# Editing a nanobody against the potassium uptake protein KtrA

A phenylalanine flanked by two aspartates marks this site on Ktr system potassium uptake protein A from Cyanobacteriota, placing an aromatic ring between two negative charges. The binder is a nanobody with three binding loops, CDR1 to CDR3. All structures and binding effects described here are computed, and none has been measured.

Target sequence: MESGLLAWPTVYSLGVLAVNLSSLSFFRNLRTSNRQFVVIGLGRFGRAVCITLHGLGYEVLAIDHDERRVTQVLTDRIAAHAIQLDSTQPSALREAGIFDFDTVIVAIGNYVEESVITTLNVKESGVPHVVAKASSEIHGKLLRRVGADHVVFPEHEMGCELARSLTRPGILDRFEIDPDNSIVEVVVPKAFDQKTIVDLDLRNRFGLTVLAVSQDAQREKFEINPSPVTRLKSGGVLVVIGSNKGIDRLPM

Starting nanobody: QVQLQESGGGLVQAGGSLRLSCAASGHSLIGLAIGWFRQAPGKEREFVGAIKWVFGTTSYADSVKDRFTISRDNAKNTVYLEMNNLKPEDTAVYYCAAGRGGRDNLSDPEDYYYWGQGTQVTVSS

Modelled complex:
């Protein structure tokens, strides 16, 4: 039996978070042998990164200027080590040996100046892969200018995903290929019940290609590349690829 | 920069034990691994084992796995190699080295950039 703090990272799959191929390009270039990460900034986002990396078996050094946050991550066992330091001071980062890590996550969002200075200091110390959290578009632009290799907007991204979920409840998962195209898991709508894939003609009517079908609402078994004569059942699951416009036209 | 100094080498009979020390000075070791390598005359340098400094994770070469133990003393910035059940084939100059700790494979000497001077270990029959 594990602590109650471990429960919330296990409630979602990769598909709940919007993942796209342009982000995958950055992550594919990371070293596959890298076992160590630094997370600077131990607010809610930084803690979530620590919990997830730790749970996946990676070694995490957690950093915050606030001693209470440092103590909390150690007490909660969500990082292997944590230290209190002021990351806006380049000498503090050098003395802590931060340049010996391949990947540093700057998870400071509420203090734009601290975030930007920290990102600059980390990159100038020689860290090859710097990921930074931005709270606004201009914050993200500044972070890229000072050396962030990848910028994330977790509040904006999650807000958009929530709005899509609330307005399109039949879309179960989405993987963005690019800004205009996605792979989605959708609930087979009542309008498609008892019809075959060929009858529905999704390619011509919606510009969508069917990749997989599951008749099981639990999504435990999929027929990949299904026969055109496969009959759909309302409440089952379709996996389709195509334009976001076509996906949005599906009768939900 | 990190400076490394080995000590504790010497002559020991087969089946005996010996503890080597590697004292480190200079900048922080937090992101580093400390590795032990050895080199017998006429042979290439061989990985013995390593410890990731801040995380404490150890790995060992198969030939020494059940006989050698690596530990550290954070207060003294020192890594120890405790060698038990020594065999004549353990005879070598033992080096400590430091390199990036974030790698899965710590066994490649090309990935280490700070090296000690070495200490001789001789195991007699």
């Amino acid at each position: 039996m594990e602590s109650g703090l471990l429960a919330w990272p296990t409630v979602y799959s990769l598909g709940v978070l919007a993942v796209n191929l342009s982000s995958l390009s950055f992550f594919r270039n990371l070293r596959t042998s890298n076992r160590q990460f630094v997370v600077i900034g131990l607010g809610r986002f930084g803690r979530a990164v620590c919990i997830t990396l730790h749970g996946l078996g990676y070694e995490v050094l957690a950093i915050d200027h606030d001693e209470r946050r440092v103590t909390q991550v150690l007490t909660d066992r969500i990082a292997a080590h944590a230290i209190q330091l002021d990351s806006t001071q380049p000498s503090a980062l050098r003395e802590a040996g931060i340049f010996d890590f391949d990947t540093v996550i700057v998870a400071i969002g509420n203090y734009v100046e601290e975030s930007v200075i920290t990102t600059l200091n980390v990159k100038e110390s020689g860290v090859p892969h710097v990921v930074a959290k931005a709270s606004s578009e201009i914050h993200g632009k500044l972070l890229r200018r000072v050396g962030a290799d990848h910028v994330v907007f977790p509040e904006h991204e999650m807000g958009c995903e929530l709005a899509r979920s609330l307005t399109r409840p039949g879309i179960l998962d989405r993987f963005e290929i690019d800004p205009d195209n996605s792979i989605v898991e959708v609930v087979v709508p009542k309008a498609f019940d008892q019809k075959t894939i060929v009858d529905l003609d999704l390619r011509n009517r919606f510009g969508l290609t069917v990749l997989a079908v599951s008749q099981d609402a639990q999504r435990e078994k999929f027929e990949i590349n299904p026969s055109p004569v496969t009959r759909l059942k309302s409440g089952g699951v379709l996996v389709v690829i195509g334009s976001n416009k076509g996906i949005d036209r599906l009768p939900m | 920069q990190v400076q490394l100094q080995e000590s504790g080498g010497g002559l020991v009979q087969a089946g005996g034990s010996l503890r080597l020390s590697c004292a480190a000075s200079g900048h922080s070791l937090i992101g580093l691994a400390i590795g032990w390598f050895r080199q017998a005359p006429g042979k290439e340098r061989e990985f013995v084992g390593a410890i990731k400094w801040v995380f404490g994770t150890t790995s060992y070469a198969d030939s020494v796995k059940d006989r050698f133990t690596i530990s550290r003393d954070n207060a003294k910035n020192t890594v120890y190699l405790e060698m038990n059940n020594l065999k004549p084939e353990d005879t070598a100059v033992y080096y400590c080295a430091a390199g990036r700790g974030g790698r899965d494979n710590l066994s490649d000497p090309e990935d280490y950039y700070y090296w000690g001077q070495g200490t001789q270990v001789t195991v007699s029959s």

Residues are numbered sequentially along each chain, without an antibody numbering scheme. Every edit is in the binder, and each variant is built on and compared with the template, the best design so far.

## 1. p.Gly31His

What happens to binding when the binder carries p.Gly31His? It is predicted to deteriorate sharply. Gly31 in CDR1 grazes the target's Gln36, Gly97, Asp100 and Phe101, whereas the histidine variant has no reliable pose. A ring probably needs more room than this spot offers. The starting design remains the template.

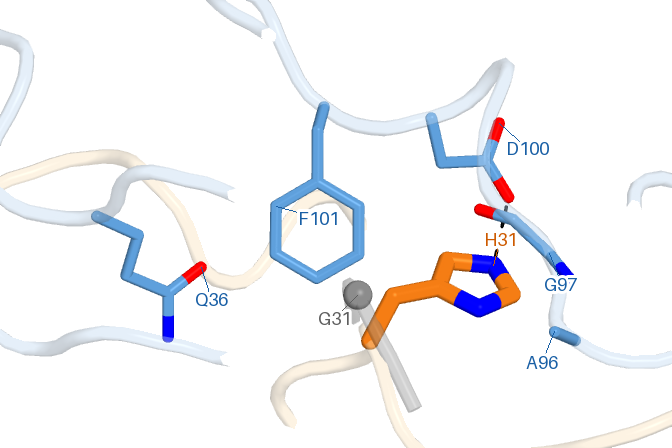
Position 31 with p.Gly31His, old residue gray and new orange, near target Gln36, Gly97, Asp100 and Phe101 in blue. Each close-up shows one of several predicted models, with close polar atoms joined by dashes; a bond that most other predictions lack is treated as absent in the text.

## 2. p.Val54Leu and p.Asn105Asp

What's the binding verdict on p.Val54Leu with p.Asn105Asp? Favorable: stronger binding is predicted. In CDR2, Val54 makes a backbone hydrogen bond to target His81. Leucine keeps it and also rests against target Gln36, Glu59 and His81, plausibly through its longer reach. Position 105 in CDR3 has no lasting target contact before or after.

Elsewhere, binder His27 and Ser28 engage target Glu95, His27 leaves target Phe99, binder Ile30 trades target Ala96 for Leu61, and binder Phe55 leaves target Gln36. Neither edit can take sole credit, and both enter the template.

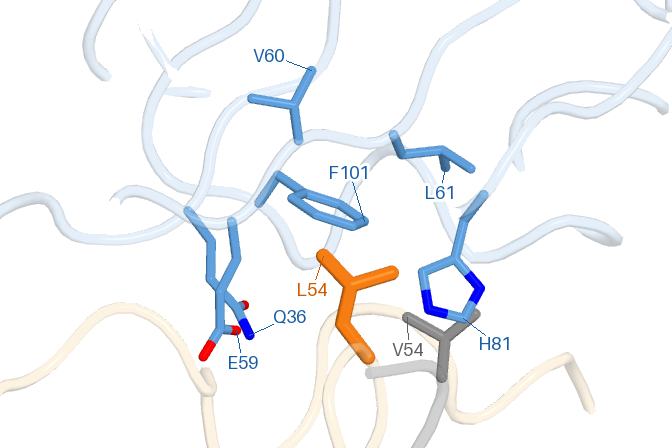
The p.Val54Leu edit beside target Gln36, Glu59 and His81.

## 3. p.Gly101Pro

How is p.Gly101Pro judged? Very unfavorably, with much weaker predicted binding. Gly101 in CDR3 only brushes target Gln36 in this template, and with proline the complex cannot be placed with confidence. Proline restricts the backbone and lacks an amide hydrogen, either of which could disturb the loop's approach. The template stands.

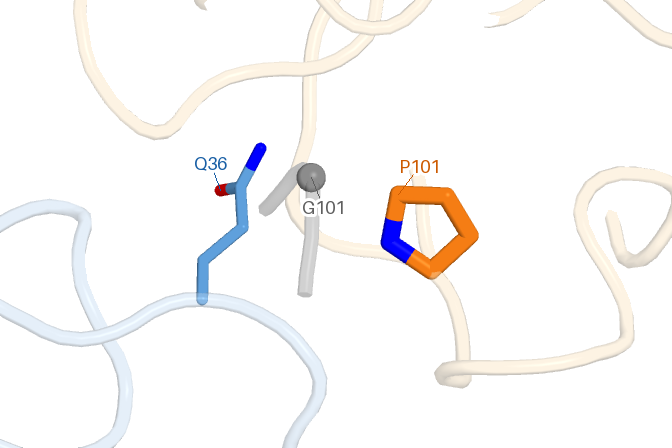
The p.Gly101Pro edit, laid onto the template's pose, near target Gln36.

## 4. p.Phe55Leu

What happens to affinity when p.Phe55Leu is introduced? Predicted affinity rises. Phe55 in CDR2 lies against target Glu59, Ala80 and His81, and leucine retains the first two. Binder Leu54 loses its hydrogen bond and packing with His81 but reaches Ala80, while binder His27 settles against target Phe99 and Asp100. A smaller nonpolar side chain may let the loops seat more comfortably. Leu55 is carried forward.

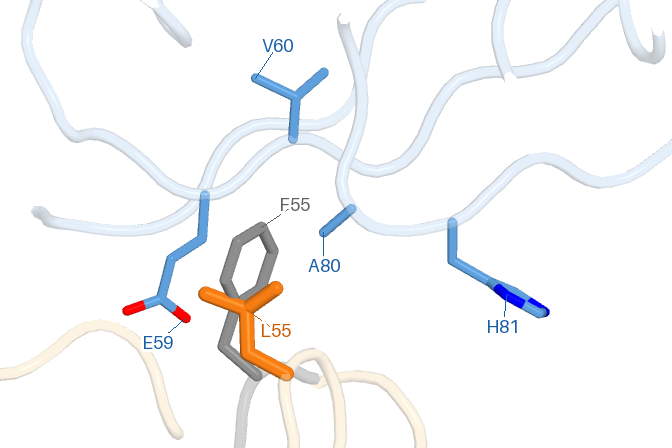
The p.Phe55Leu edit beside target Glu59, Ala80 and His81.

## 5. p.Asp104Trp

What consequence does p.Asp104Trp have? Modelled binding becomes far weaker. Asp104 in CDR3 leans on target Arg35 and forms a salt bridge with it. The tryptophan variant yields no dependable pose, probably because a bulky neutral ring replaces the arginine's charged partner. Asp104 stays.

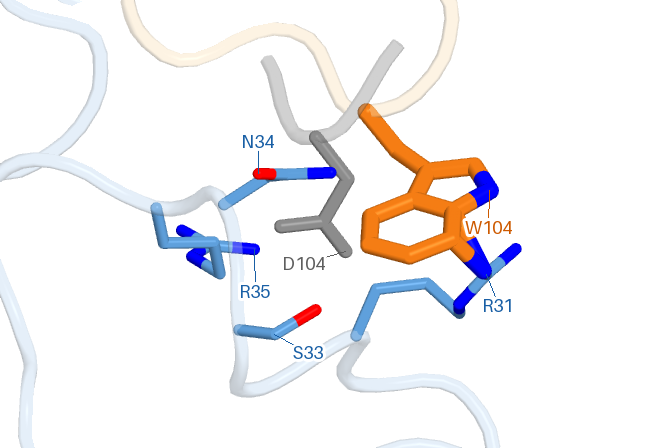
The p.Asp104Trp edit near target Ser33, Asn34 and Arg35.

## 6. p.Gly102Leu

Is p.Gly102Leu a gain, a loss or a wash? A large predicted loss. Gly102 in CDR3 hydrogen-bonds backbone to backbone with target Arg35, and its backbone also bonds to target Gln36. With leucine, no convincing complex emerges. Such close main-chain pairing may leave no space for a side chain, or require a bend that glycine makes most easily. The edit is dropped.

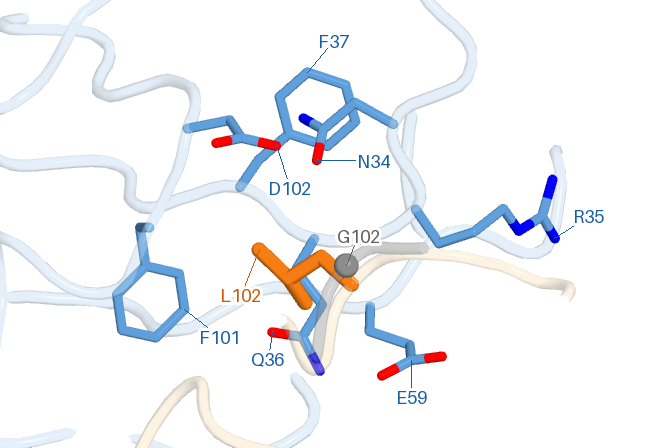
The p.Gly102Leu edit, laid onto the template's pose, near target Asn34, Arg35 and Gln36.

## 7. p.Leu32Ser and p.Gly102Ser

How does binding respond to p.Leu32Ser with p.Gly102Ser? It probably deteriorates greatly. Leu32 in CDR1 sits against target Asp100, and binder Gly102 bonds to target Arg35 and Gln36. The variant's placement is uncertain. Serine shrinks the nonpolar surface at 32 and adds a side chain at 102, and either could be responsible. Neither edit is kept.

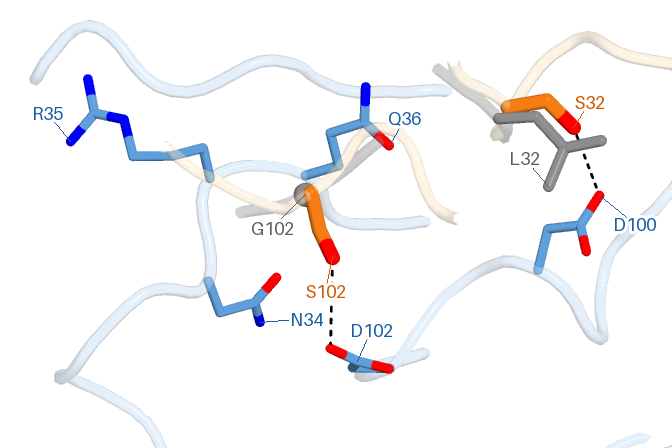
The p.Leu32Ser and p.Gly102Ser edits near target Arg35, Gln36 and Asp100.

## 8. p.Gly101Pro and p.Gly102Ala

What's the binding verdict on p.Gly101Pro with p.Gly102Ala? Unfavorable: far weaker binding is expected. In the current template, both glycines hydrogen-bond to target Gln36 through their backbones, and Gly102 also pairs with target Arg35. No trustworthy pose remains. Proline alone does comparable harm in variant 3, so this says little about alanine. Both glycines stay.

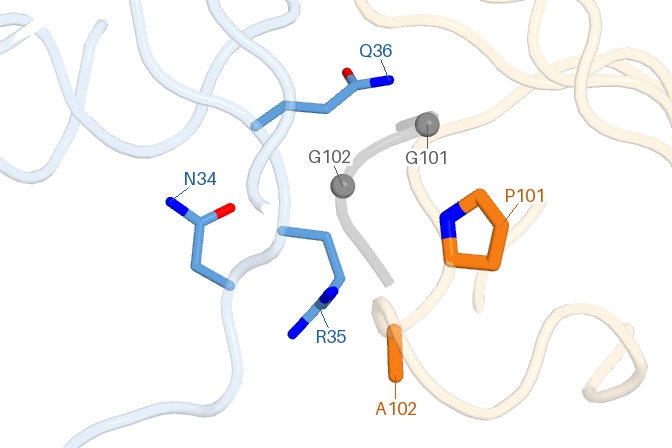
The p.Gly101Pro and p.Gly102Ala edits, laid onto the template's pose, near target Asn34, Arg35 and Gln36.

## 9. p.Gly101His and p.Arg103His

How do p.Gly101His and p.Arg103His fare together? Poorly, with a steep fall in predicted binding. Binder Gly101 offers its backbone to target Gln36, while Arg103 in CDR3 just skims target Arg35. The variant has no well-defined pose. As with proline, losing glycine at 101 may distort the loop, although the lost charge at 103 could also matter. The template is unchanged.

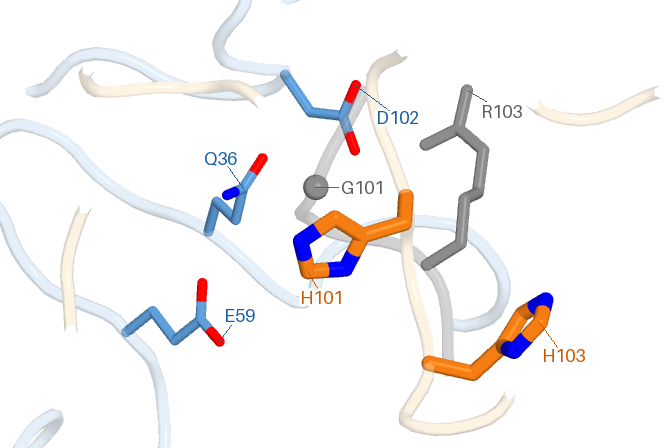
The p.Gly101His and p.Arg103His edits near target Gln36, Glu59 and Asp102.

## 10. p.Tyr113Asp

What does p.Tyr113Asp do to affinity? Computed affinity falls a long way. Tyr113 in CDR3 hydrogen-bonds to target Asp100, and the aspartate variant cannot be positioned reliably. The shorter side chain probably loses that bond while bringing negative charge toward an acidic patch. Tyr113 is retained.

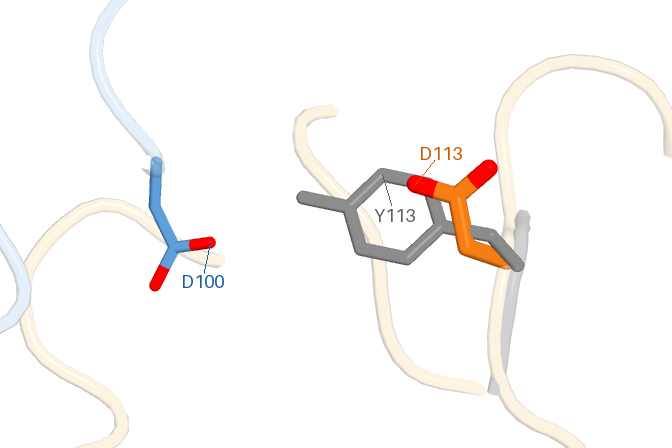
The p.Tyr113Asp edit, laid onto the template's pose, near target Asp100.

## 11. p.Gly31Asn and p.Leu32Ile

What follows from p.Gly31Asn with p.Leu32Ile? Binding is predicted to become much weaker. Binder Gly31 lightly touches target Gln36, Asp100 and Phe101, and binder Leu32 rests on that same aspartate. The pair leaves no credible pose. Crowding at 31 would agree with variant 1, but isoleucine's branching near the backbone may contribute. Both edits are discarded.

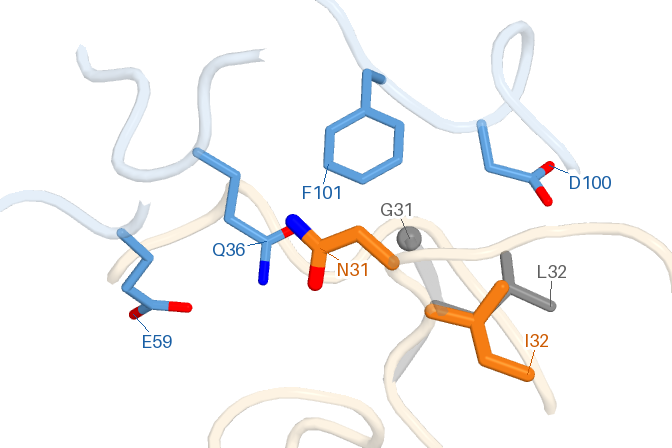
The p.Gly31Asn and p.Leu32Ile edits, laid onto the template's pose, near target Gln36, Asp100 and Phe101.

## 12. p.Arg100Met and p.Gly102Asp

Gain, loss or wash for p.Arg100Met with p.Gly102Asp? A heavy loss, as modelled. Arg100 in CDR3 hydrogen-bonds to the backbone of target Phe99 and Asp100, lies against Asp100 and forms a salt bridge with target Asp102. Binder Gly102 holds target Arg35 and Gln36. The variant finds no secure pose. Methionine cannot supply the salt bridge, and aspartate may crowd the backbone pairing, but their effects cannot be separated. The template holds.

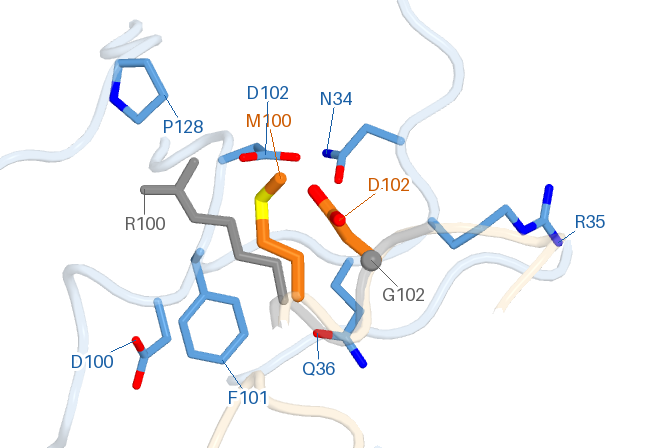
The p.Arg100Met and p.Gly102Asp edits, laid onto the template's pose, near target Arg35, Gln36, Asp100 and Asp102.

## 13. p.Gly31Gln and p.Gly102Ala

What happens to binding with p.Gly31Gln and p.Gly102Ala? It probably worsens drastically. Both binder glycines approach target Gln36, with Gly31 also near target Asp100 and Phe101 and Gly102 bonded to target Arg35. The resulting complex is unresolved. Each edit adds bulk where space seems scarce, so either might suffice. Neither is carried forward.

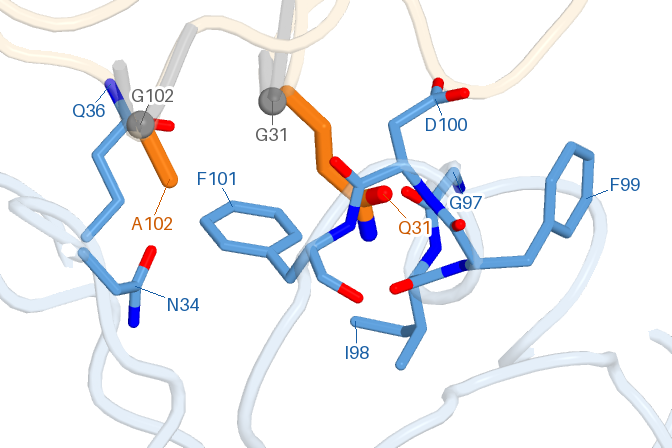
The p.Gly31Gln and p.Gly102Ala edits, laid onto the template's pose, near target Gln36, Asp100 and Phe101.

## 14. p.Gly31Ala

What's the binding verdict on p.Gly31Ala? Unfavorable: weaker binding is predicted. Alanine turns glycine's glancing contacts with target Asp100 and Phe101 into firm packing. However, binder His27 leaves target Phe99, binder Ser28 loses its backbone bond to target Glu95, and binder Arg100 stops packing against target Asp100. Even a methyl group seems to nudge the neighbors away, consistent with the greater losses in variants carrying larger residues here. Gly31 stays.

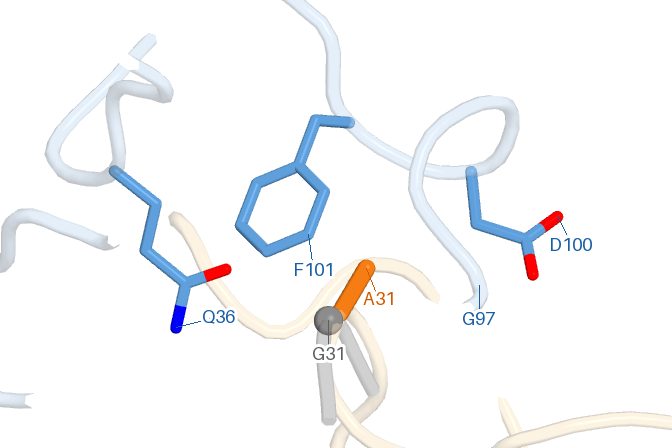
The p.Gly31Ala edit beside target Gln36, Gly97, Asp100 and Phe101.

## 15. p.Leu55Val

What happens to affinity when p.Leu55Val is introduced? It is predicted to rise. Leu55 in CDR2 contacts target Glu59 and Ala80, and valine keeps only Glu59. Binder His27 also stops packing against target Asp100. These lost contacts do not explain the gain, though the progression from phenylalanine through leucine to valine suggests that a compact side chain fits better. Val55 enters the template.

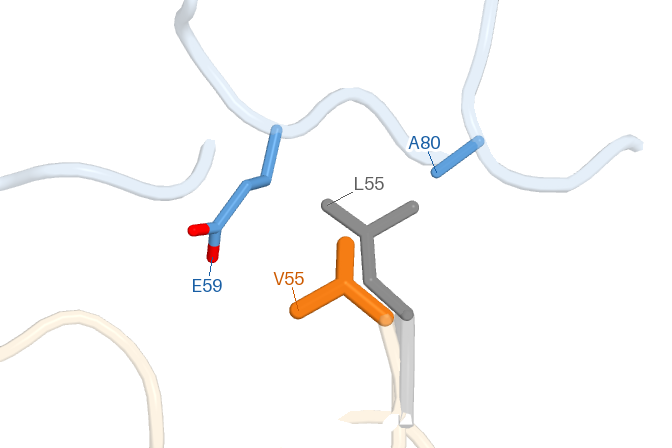
The p.Leu55Val edit beside target Glu59 and Ala80.

## What this target wants from a binder

The best design is variant 15, which differs from the start by p.Val54Leu, p.Phe55Val and p.Asn105Asp. It has a confidently modelled interface and far stronger predicted binding than the starting nanobody.

Final nanobody: QVQLQESGGGLVQAGGSLRLSCAASGHSLIGLAIGWFRQAPGKEREFVGAIKWLVGTTSYADSVKDRFTISRDNAKNTVYLEMNNLKPEDTAVYYCAAGRGGRDDLSDPEDYYYWGQGTQVTVSS

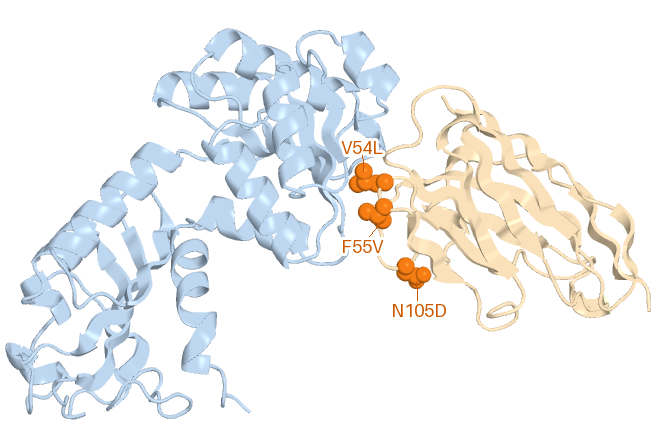
The whole final complex, with the target pale blue, the binder pale orange and side chains that differ from the start as orange spheres.

The predictions favor complementary partners for the target's charges. Binder Arg100 and Arg103 pair with target Asp102, binder Asp104 with target Arg35, and binder Lys52 with target Glu59. Binder Tyr113 and His27 hydrogen-bond to target Asp100, with binder Leu32 resting against it. Of these, only Asp104 and Tyr113 have evidence from single edits.

They also favor moderate nonpolar side chains along the target's strands: binder Leu54 against target Gln36, Glu59 and Ala80, and binder Val55 against Glu59. Leucine's benefit at 54 remains entangled with Asp105. Binder Ile30, never edited, covers target Leu61, His81 and Phe101.

Finally, the predictions favor glycine at binder positions 31, 101 and 102, where the backbone runs close to the target. They argue against adding side chains there, restoring a large ring at 55, trading the acid at 104 for bulk, or placing an acid at 113.